# Designing a nanobody against a halobacterial ester cyclase

The target is a predicted ester cyclase from Halobacteria, possibly a single domain of it, and the binder is a 118-residue nanobody. All structures here are computed models, and all binding outcomes are predictions drawn from them, not measurements.

Target sequence: MIIPENERLVRDFVADVLNDKRYDAITEYCHEDVVMHRPGDVDEVGLDAYIEHYRHLHRAFPDFHATIEDALADGDRVGLRLALTGTHEGELLGRAPTGTSVSFSAQIIYRLSDGRIAEEWHESDRLGLLRQLSAL

Starting nanobody: QVQLVESGGGLVQPGGSLRLSCVDSRSISKNYILNWYRQAPGKERELVAALIPRLGAEYADSVKGRFTISRDNAKNTVYLQMRDLKPEDTAVYYCNLININTDPATPWGQGTQVTVSS

Here is the predicted structure of the unmutated complex.
């Protein structure tokens, strides 16, 4: 019934950017110095890196779709559990397009500041995805 | 920044063997896919072998059963053992690393030439 404002912002971000591919909207949803954390890897910083991340994803999966399975909000944090689908039609993880329909999951925690995404912690089943693409 | 140097190529007769090496000047993280590609004159670069964390090795059909990819973590080295080499295997061979989480690939090195001729 009542959705916290930060959760609404993140839901709208998923719809506009991940699903509708409105890359210009990223500058409206995110701080200029937004941080994308990757476990065990170097963080990516800034709007250009964030936009390029989604452009690459959508080139690999032009029909990419994220379904929000769960959403939780507490203070300045929003957590999502996502179901992700797409058809492999562009280069990804060193693989040429296979035409395979894929399905995998992700969980993301967002931190918001002043009504904009300041940073995210992303975990996704990239090995499960890669197993679906493993036909060389 | 990861720096990769390929070596071990050479001239070999059909049916021969070579072992290629790919040395990372820094430590190889367990989050990287280790790849070997090849590029013949006038052709596009193609992936021939990959070693994927926790999933193991994968090979292109054209080299399956003849090539083996392996890793020596102590030496930060990836190997491509090539057996029963054919003229069709003639190419420059390249290695790279791809971060499984972010999908950036390391820059291409100079490669190592493999020539299979009678």
């Amino acid at each position: 019934m009542i959705i916290p404002e930060n959760e609404r912002l993140v839901r709208d971000f998923v719809a506009d950017v991940l699903n509708d591919k409105r890359y210009d909207a990223i500058t409206e949803y995110c701080h200029e110095d937004v941080v994308m954390h990757r476990p065990g890897d170097v963080d990516e910083v800034g709007l250009d890196a964030y936009i390029e991340h989604y452009r690459h994803l959508h080139r690999a999966f032009p029909d990419f779709h994220a379904t929000i399975e769960d959403a939780l909000a507490d203070g300045d944090r929003v957590g999502l559990r996502l179901a992700l689908t797409g058809t492999h039609e562009g280069e990804l993880l060193g693989r040429a397009p296979t035409g395979t329909s894929v399905s995998f999951s992700a969980q993301i925690i967002y931190r918001l500041s002043d009504g904009r995404i300041a940073e995210e912690w992303h975990e996704s089943d990239r090995l499960g995805l890669l197993r679906q693409l493993s036909a060389l | 920044q990861v720096q990769l140097v390929e070596s071990g190529g050479g001239l070999v007769q059909p049916g021969g063997s070579l072992r290629l090496s790919c040395v990372d000047s820094r430590s190889i993280s367990k989050n990287y896919i280790l790849n070997w590609y090849r590029q013949a004159p006038g052709k596009e670069r193609e992936l021939v072998a990959a070693l994927i964390p926790r999933l193991g090795a994968e090979y292109a059909d054209s080299v399956k059963g003849r090539f083996t990819i392996s890793r020596d973590n102590a030496k930060n080295t990836v190997y491509l053992q090539m057996r029963d080499l054919k003229p069709e295997d003639t190419a420059v061979y390249y290695c790279n690393l791809i971060n499984i989480n972010t999908d950036p690939a390391t820059p291409w090195g100079q490669g190592t030439q493999v020539t299979v001729s009678s």

Numbering runs sequentially along each chain, not by an antibody scheme. The starting nanobody covers a leucine-rich surface with its binding loops, CDR1, CDR2 and CDR3. Its Ile33 and Ile98 rest on target Leu93, in a loop, while its Ile33, Ile52, Leu55 and Ile100 gather around target Leu127 and Leu130, in a helix. Framework Leu47 meets target Leu136. Among the polar contacts, binder Glu58 forms a salt bridge with target Arg95, and binder Asp103 hydrogen-bonds to target His56. Each variant is built from and compared with the parent sequence, the best design so far.

1. The variant with glutamine in place of Glu58 is a keeper, predicted to bind better, and becomes the parent sequence. This CDR2 residue trades its salt bridge with target Arg95 for a hydrogen bond. It still lies against target Ser134 and Leu136, though its hydrogen bond to the serine goes. In CDR3, hydrogen bonds to target Asp41 give way to packing on target Pro39 and Val42. A neutral amide may be easier than a charge to bury beside a leucine.

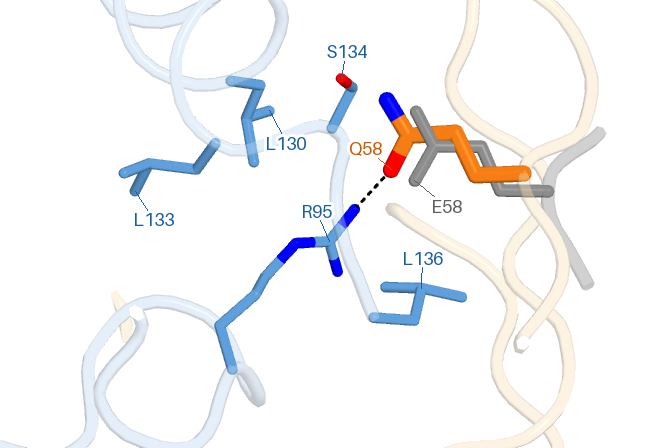
Glutamine (orange) in place of Glu58 (gray), with target Arg95, Ser134 and Leu136 (blue). These views use one predicted model apiece and draw its polar contacts as dashes; the text follows the consensus of the predictions, so the two can differ.

2. With tryptophan in place of Asn99 and methionine in place of Asp103, the nanobody is predicted to be a far inferior binder. In CDR3, Asn99 only grazes target Val42 and Leu93, whereas tryptophan leans on target Asp41. Methionine still touches target His56 but lacks the aspartate's hydrogen bonds to that residue and the target Leu93 backbone. Losing this anchor is a plausible cause, though the mutations are not separated here.

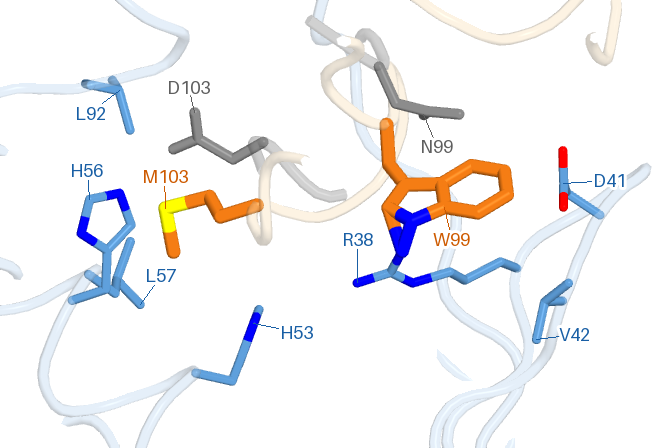
Tryptophan in place of Asn99 and methionine in place of Asp103, with target Asp41, Val42 and His56.

3. Tyrosine in place of Asn99, alone, sends predicted binding down relative to the parent sequence. The ring reaches target Asp41, but binder Ile33 loses target Leu130 and binder Gln58 loses target Ser134. A bulky group at this lightly engaged position may shift the nanobody off better contacts.

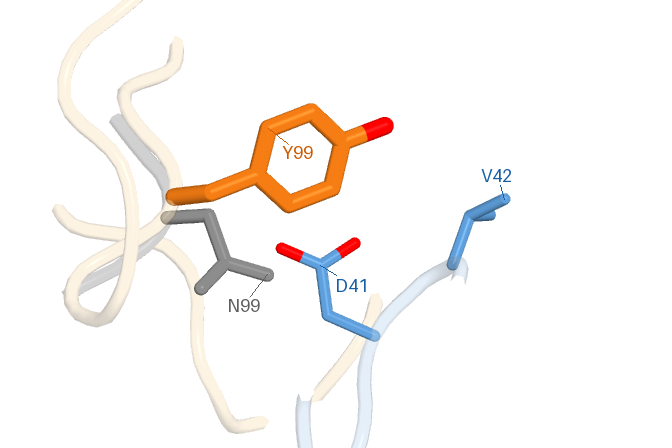
Tyrosine in place of Asn99, with target Asp41 and Val42.

4. Arginine in place of Ile98, with asparagine in place of Asp103, probably impairs binding, according to the model. Arginine keeps this CDR3 position against target Leu93 and adds a hydrogen bond to its backbone. Asparagine, however, gives up the aspartate's bonds and merely brushes target Arg38, while binder Ile33 leaves target Leu93 and Leu130. The charge on Asp103 may matter, although the arginine could share the blame.

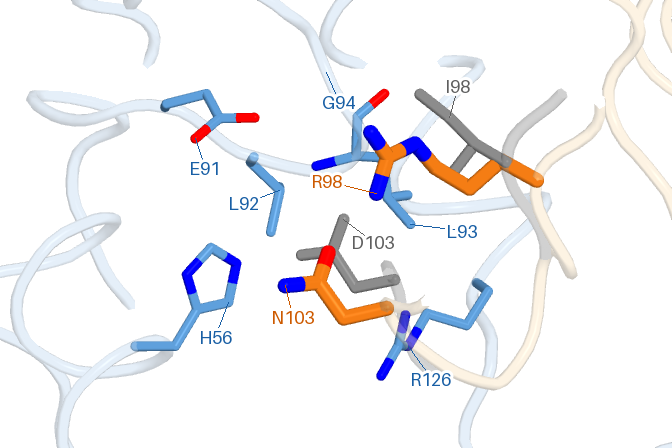
Arginine in place of Ile98 and asparagine in place of Asp103, with target His56 and Leu93.

5. Consider aspartate in place of Asn35, which is expected to worsen binding. This CDR1 position goes from no lasting contact to a salt bridge with target Arg95. Meanwhile, binder Gln58 loses that arginine and target Ser134, and binder Ile52 loses target Leu130. The new charge seems to compete for a partner that is already usefully engaged.

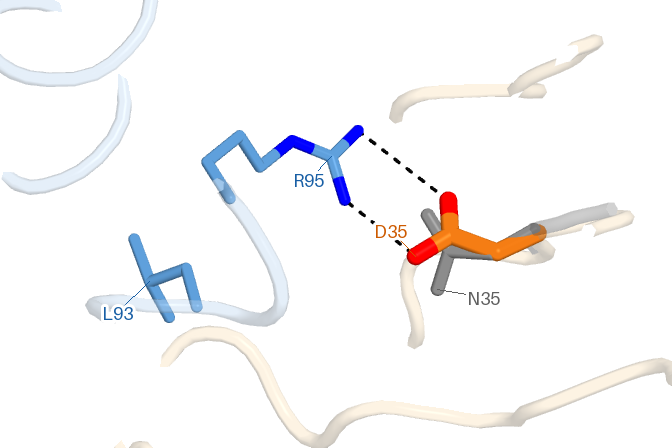
Aspartate in place of Asn35, with target Leu93 and Arg95.

6. Per the model, glycine in place of Asp103 severely impairs recognition of the target. The hydrogen bonds to target His56 and the target Leu93 backbone disappear, leaving only a faint touch on that leucine. Binder Asn99 regains a bond to target Asp41, but packing is lost in both CDR1 and CDR3. This variant isolates Asp103 and suggests that its side chain holds the loop in position; glycine's flexibility may add to the cost.

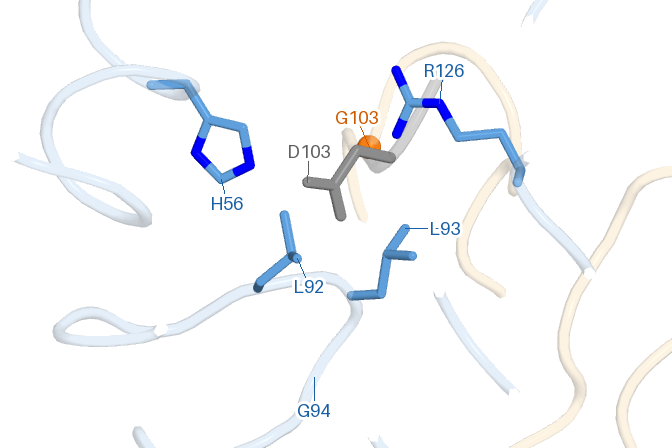
Glycine in place of Asp103, with target His56, Leu92 and Leu93.

7. The variant with tryptophan in place of Ile52 and tyrosine in place of Leu55 is one to drop, predicted to bind far worse. In the parent sequence, both CDR2 residues sit on target Leu130, with Leu55 also reaching target Leu127 and Arg131. The variant cannot be placed reliably, so its contacts are unknown. The rings may be too large to fit against this helix.

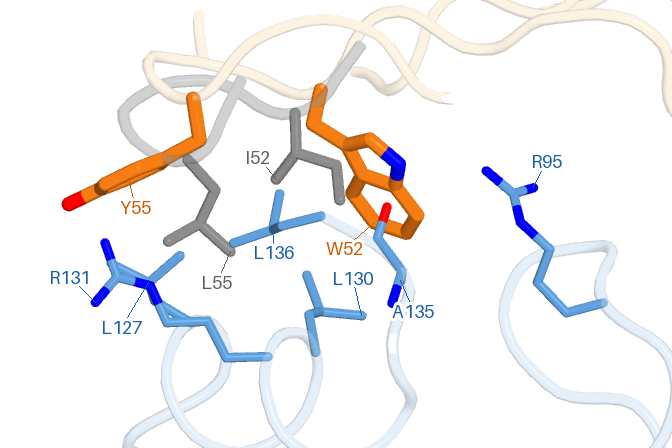
Tryptophan in place of Ile52 and tyrosine in place of Leu55, with target Leu127, Leu130 and Arg131.

8. With arginine installed in place of Ile33, the nanobody is expected to prove a much poorer binder. This CDR1 isoleucine bridges target Leu93 and Leu130, and after the mutation no dependable binding arrangement emerges. A long, charged side chain is presumably ill suited to the greasy space between these leucines.

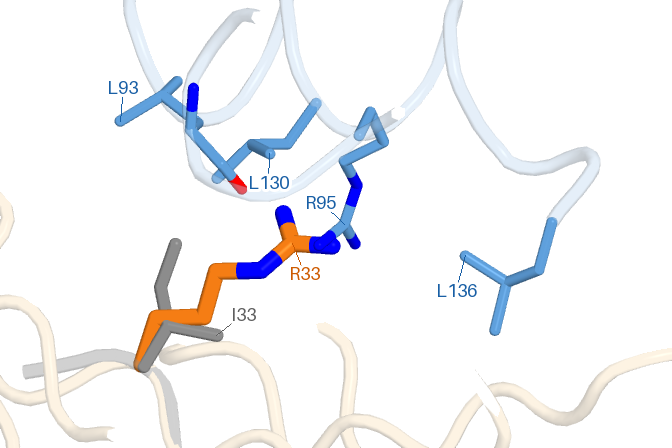
Arginine in place of Ile33, overlaid on the parent's pose, with target Leu93, Arg95 and Leu130.

9. Valine in place of Ile52 and asparagine in place of Leu55 leave predicted binding about flat, and the parent sequence stays. In CDR2, the shorter valine only skims target Leu130. Asparagine loses that leucine but stays against target Leu127 and Arg131, hydrogen-bonding to the former's backbone and to the latter. The polar gains may offset the lost packing.

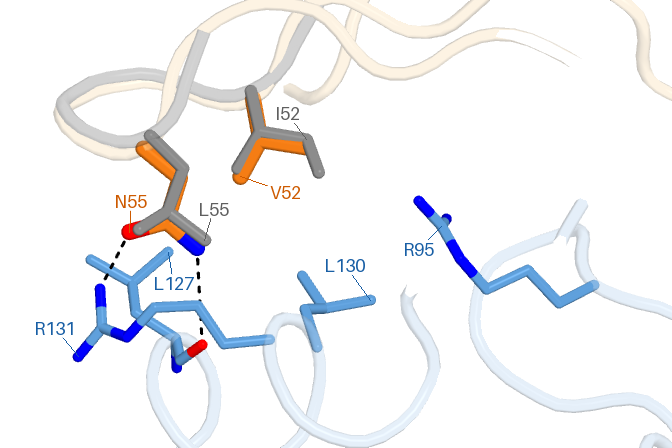
Valine in place of Ile52 and asparagine in place of Leu55, with target Leu127, Leu130 and Arg131.

10. Threonine in place of Asn31, with tyrosine in place of Ile33, is predicted to impair binding greatly. The modeled complex is too uncertain to show new contacts. In the parent's CDR1, Asn31 hardly reaches target Gly40, whereas Ile33 nestles against target Leu93 and Leu130. That makes the bulky tyrosine the likelier culprit, though it is not tested alone.

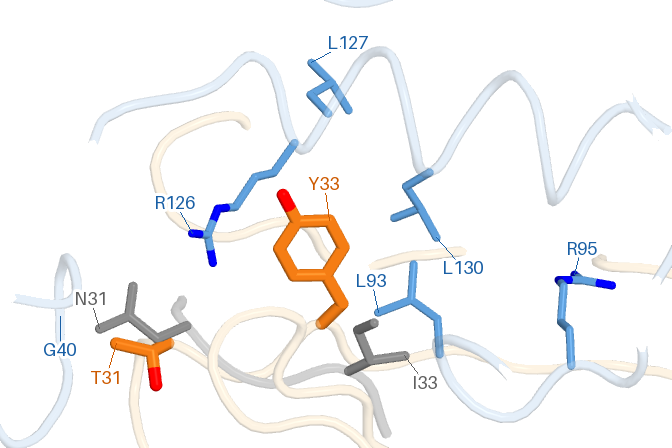
Threonine in place of Asn31 and tyrosine in place of Ile33, with target Gly40, Leu93 and Leu130.

11. Consider valine in place of Leu55, threonine in place of Ile98 and alanine in place of Ile100, which together sharply worsen predicted binding. The original CDR2 and CDR3 side chains cover target Leu93, Leu127 and Leu130, and the variant finds no convincing fit. Shrinking them all at once probably removes too much hydrophobic surface.

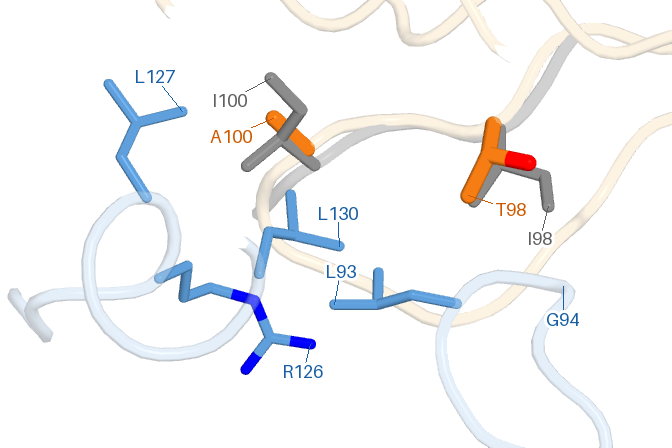
Threonine in place of Ile98 and alanine in place of Ile100, overlaid on the parent's pose, with target Leu93, Leu127 and Leu130.

12. Per the model, aspartate in place of Lys30, phenylalanine in place of Asn31 and threonine in place of Ile98 probably impair recognition. In CDR1, position 30 has no stable contact either way, while phenylalanine gains packing on target Pro39 and Gly40. Threonine nearly lets go of target Leu93, and binder Ile33 loses target Leu93 and Leu130. Loosening the hydrophobic center may outweigh the new contact at the edge.

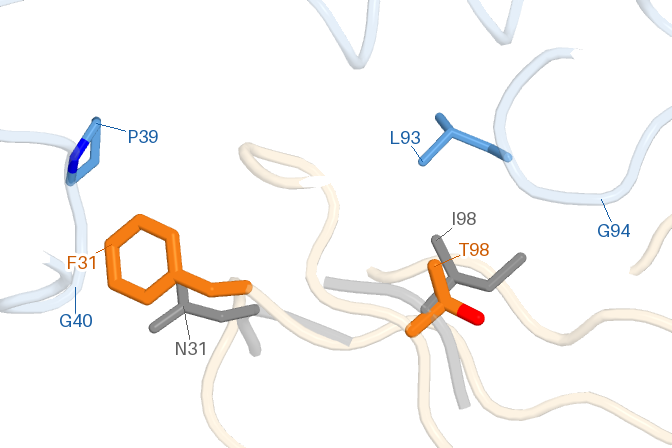
Phenylalanine in place of Asn31 and threonine in place of Ile98, with target Pro39, Gly40 and Leu93.

13. The variant with glutamine in place of Asn101 is a discard, computed to bind worse. The longer CDR3 residue leaves target Pro39 to hydrogen-bond with target Ser124 and, through its own backbone, target Arg126. CDR1 also gains hydrogen bonds, while packing on target Val42 and Ser134 is lost. The contacts do not clearly explain this result.

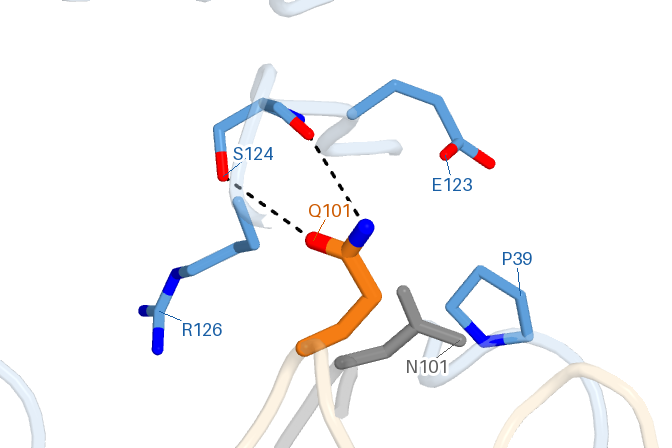
Glutamine in place of Asn101, with target Pro39, Ser124 and Arg126.

14. With isoleucine in place of Gln58, valine in place of Tyr59 and isoleucine in place of Asn101, the nanobody is predicted to be a far weaker binder. Its position on the target is unresolved. Isoleucine cannot supply the hydrogen bond from Gln58 to target Arg95, which may contribute. The parent's Tyr59 only brushes target Leu136 and its Asn101 rests on target Pro39, but changing either could also matter.

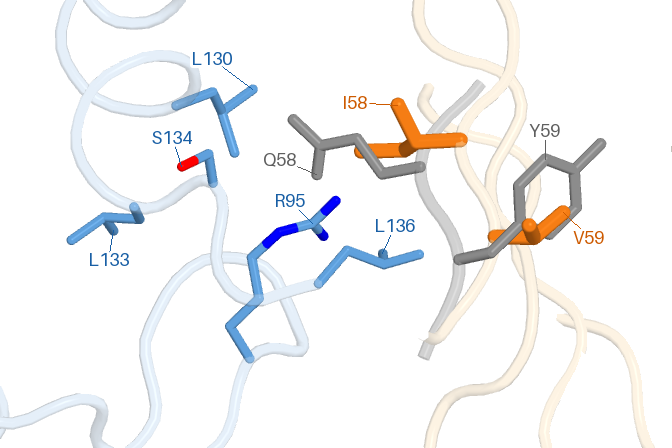
Isoleucine in place of Gln58 and valine in place of Tyr59, with target Arg95, Ser134 and Leu136.

15. Methionine in place of Ile100 and arginine in place of Pro104 send predicted binding up, and both enter the parent sequence. Methionine preserves the packing on target Leu127 and Leu130, while the backbone hydrogen bond to target Arg126 passes from position 100 to binder Asn101. Where proline makes no consistent contact, arginine forms a salt bridge with target Glu44. CDR3 plausibly benefits from recruiting a new partner while keeping its hydrophobic grip, though neither mutation can be credited alone.

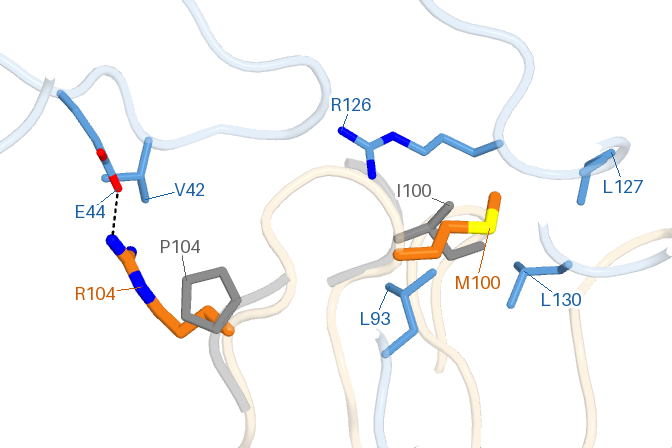
Methionine in place of Ile100 and arginine in place of Pro104, with target Glu44, Arg126, Leu127 and Leu130.

16. Phenylalanine in place of Asn31, methionine in place of Leu34 and histidine in place of Tyr59 probably improve binding, by the model's reckoning, and all are carried forward. Phenylalanine turns a glancing touch on target Gly40 into packing. Binder position 34 still has no regular target contact, and position 59 still only grazes target Leu136. CDR3 gains hydrogen bonds to target Asp41 and the target Gly40 backbone. Phenylalanine also appears in variant 12, so any benefit from it may depend on keeping Ile98, and its own contribution is never isolated.

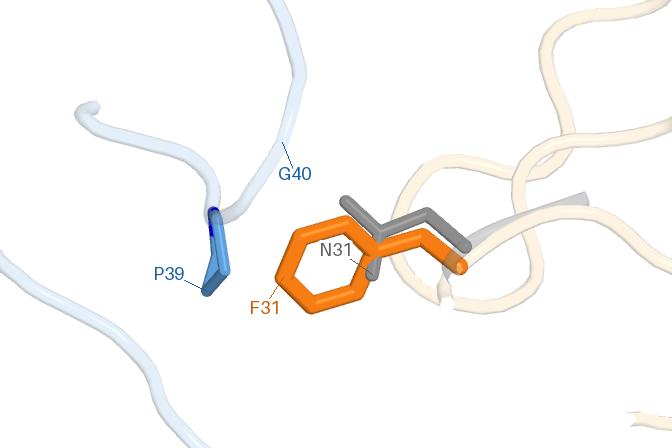
Phenylalanine in place of Asn31, with target Pro39 and Gly40.

The best design is variant 16, which carries Phe31, Met34, Gln58, His59, Met100 and Arg104. It is predicted to bind far better than the starting nanobody, and its interface is modeled with confidence.

Final nanobody: QVQLVESGGGLVQPGGSLRLSCVDSRSISKFYIMNWYRQAPGKERELVAALIPRLGAQHADSVKGRFTISRDNAKNTVYLQMRDLKPEDTAVYYCNLINMNTDRATPWGQGTQVTVSS

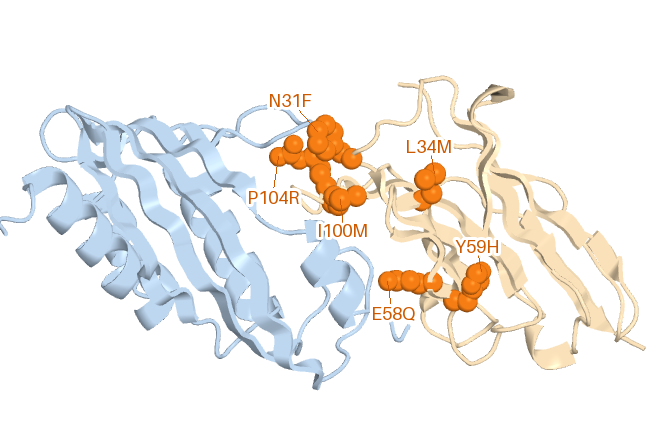
The final complex, with the target pale blue, the binder pale orange and the side chains that differ from the start as orange spheres.

The predictions favor a binder that covers target Leu93, Leu127 and Leu130 with medium-sized, nonaromatic hydrophobic side chains: isoleucine at binder positions 33, 52 and 98, leucine at 55, and methionine or isoleucine at 100. Valine at 52 with asparagine at 55 is tolerated. Around this center, they favor aspartate at 103 for target His56 and the target Leu93 backbone, glutamine at 58 for target Arg95, and compact asparagines at 99 and 101. Arginine at 104, facing target Asp41 and Glu44, and phenylalanine at 31, over target Gly40, each belong to a favored combination.

The predictions disfavor replacing binder Asp103, putting charge or bulk at 33, adding an acid at 35, lengthening 101, and placing aromatic rings at 99 or at 52 and 55 together. They also disfavor trimming several hydrophobic side chains at once. In these models, a new hydrogen bond or salt bridge seldom pays when it costs the packing on the target's leucines.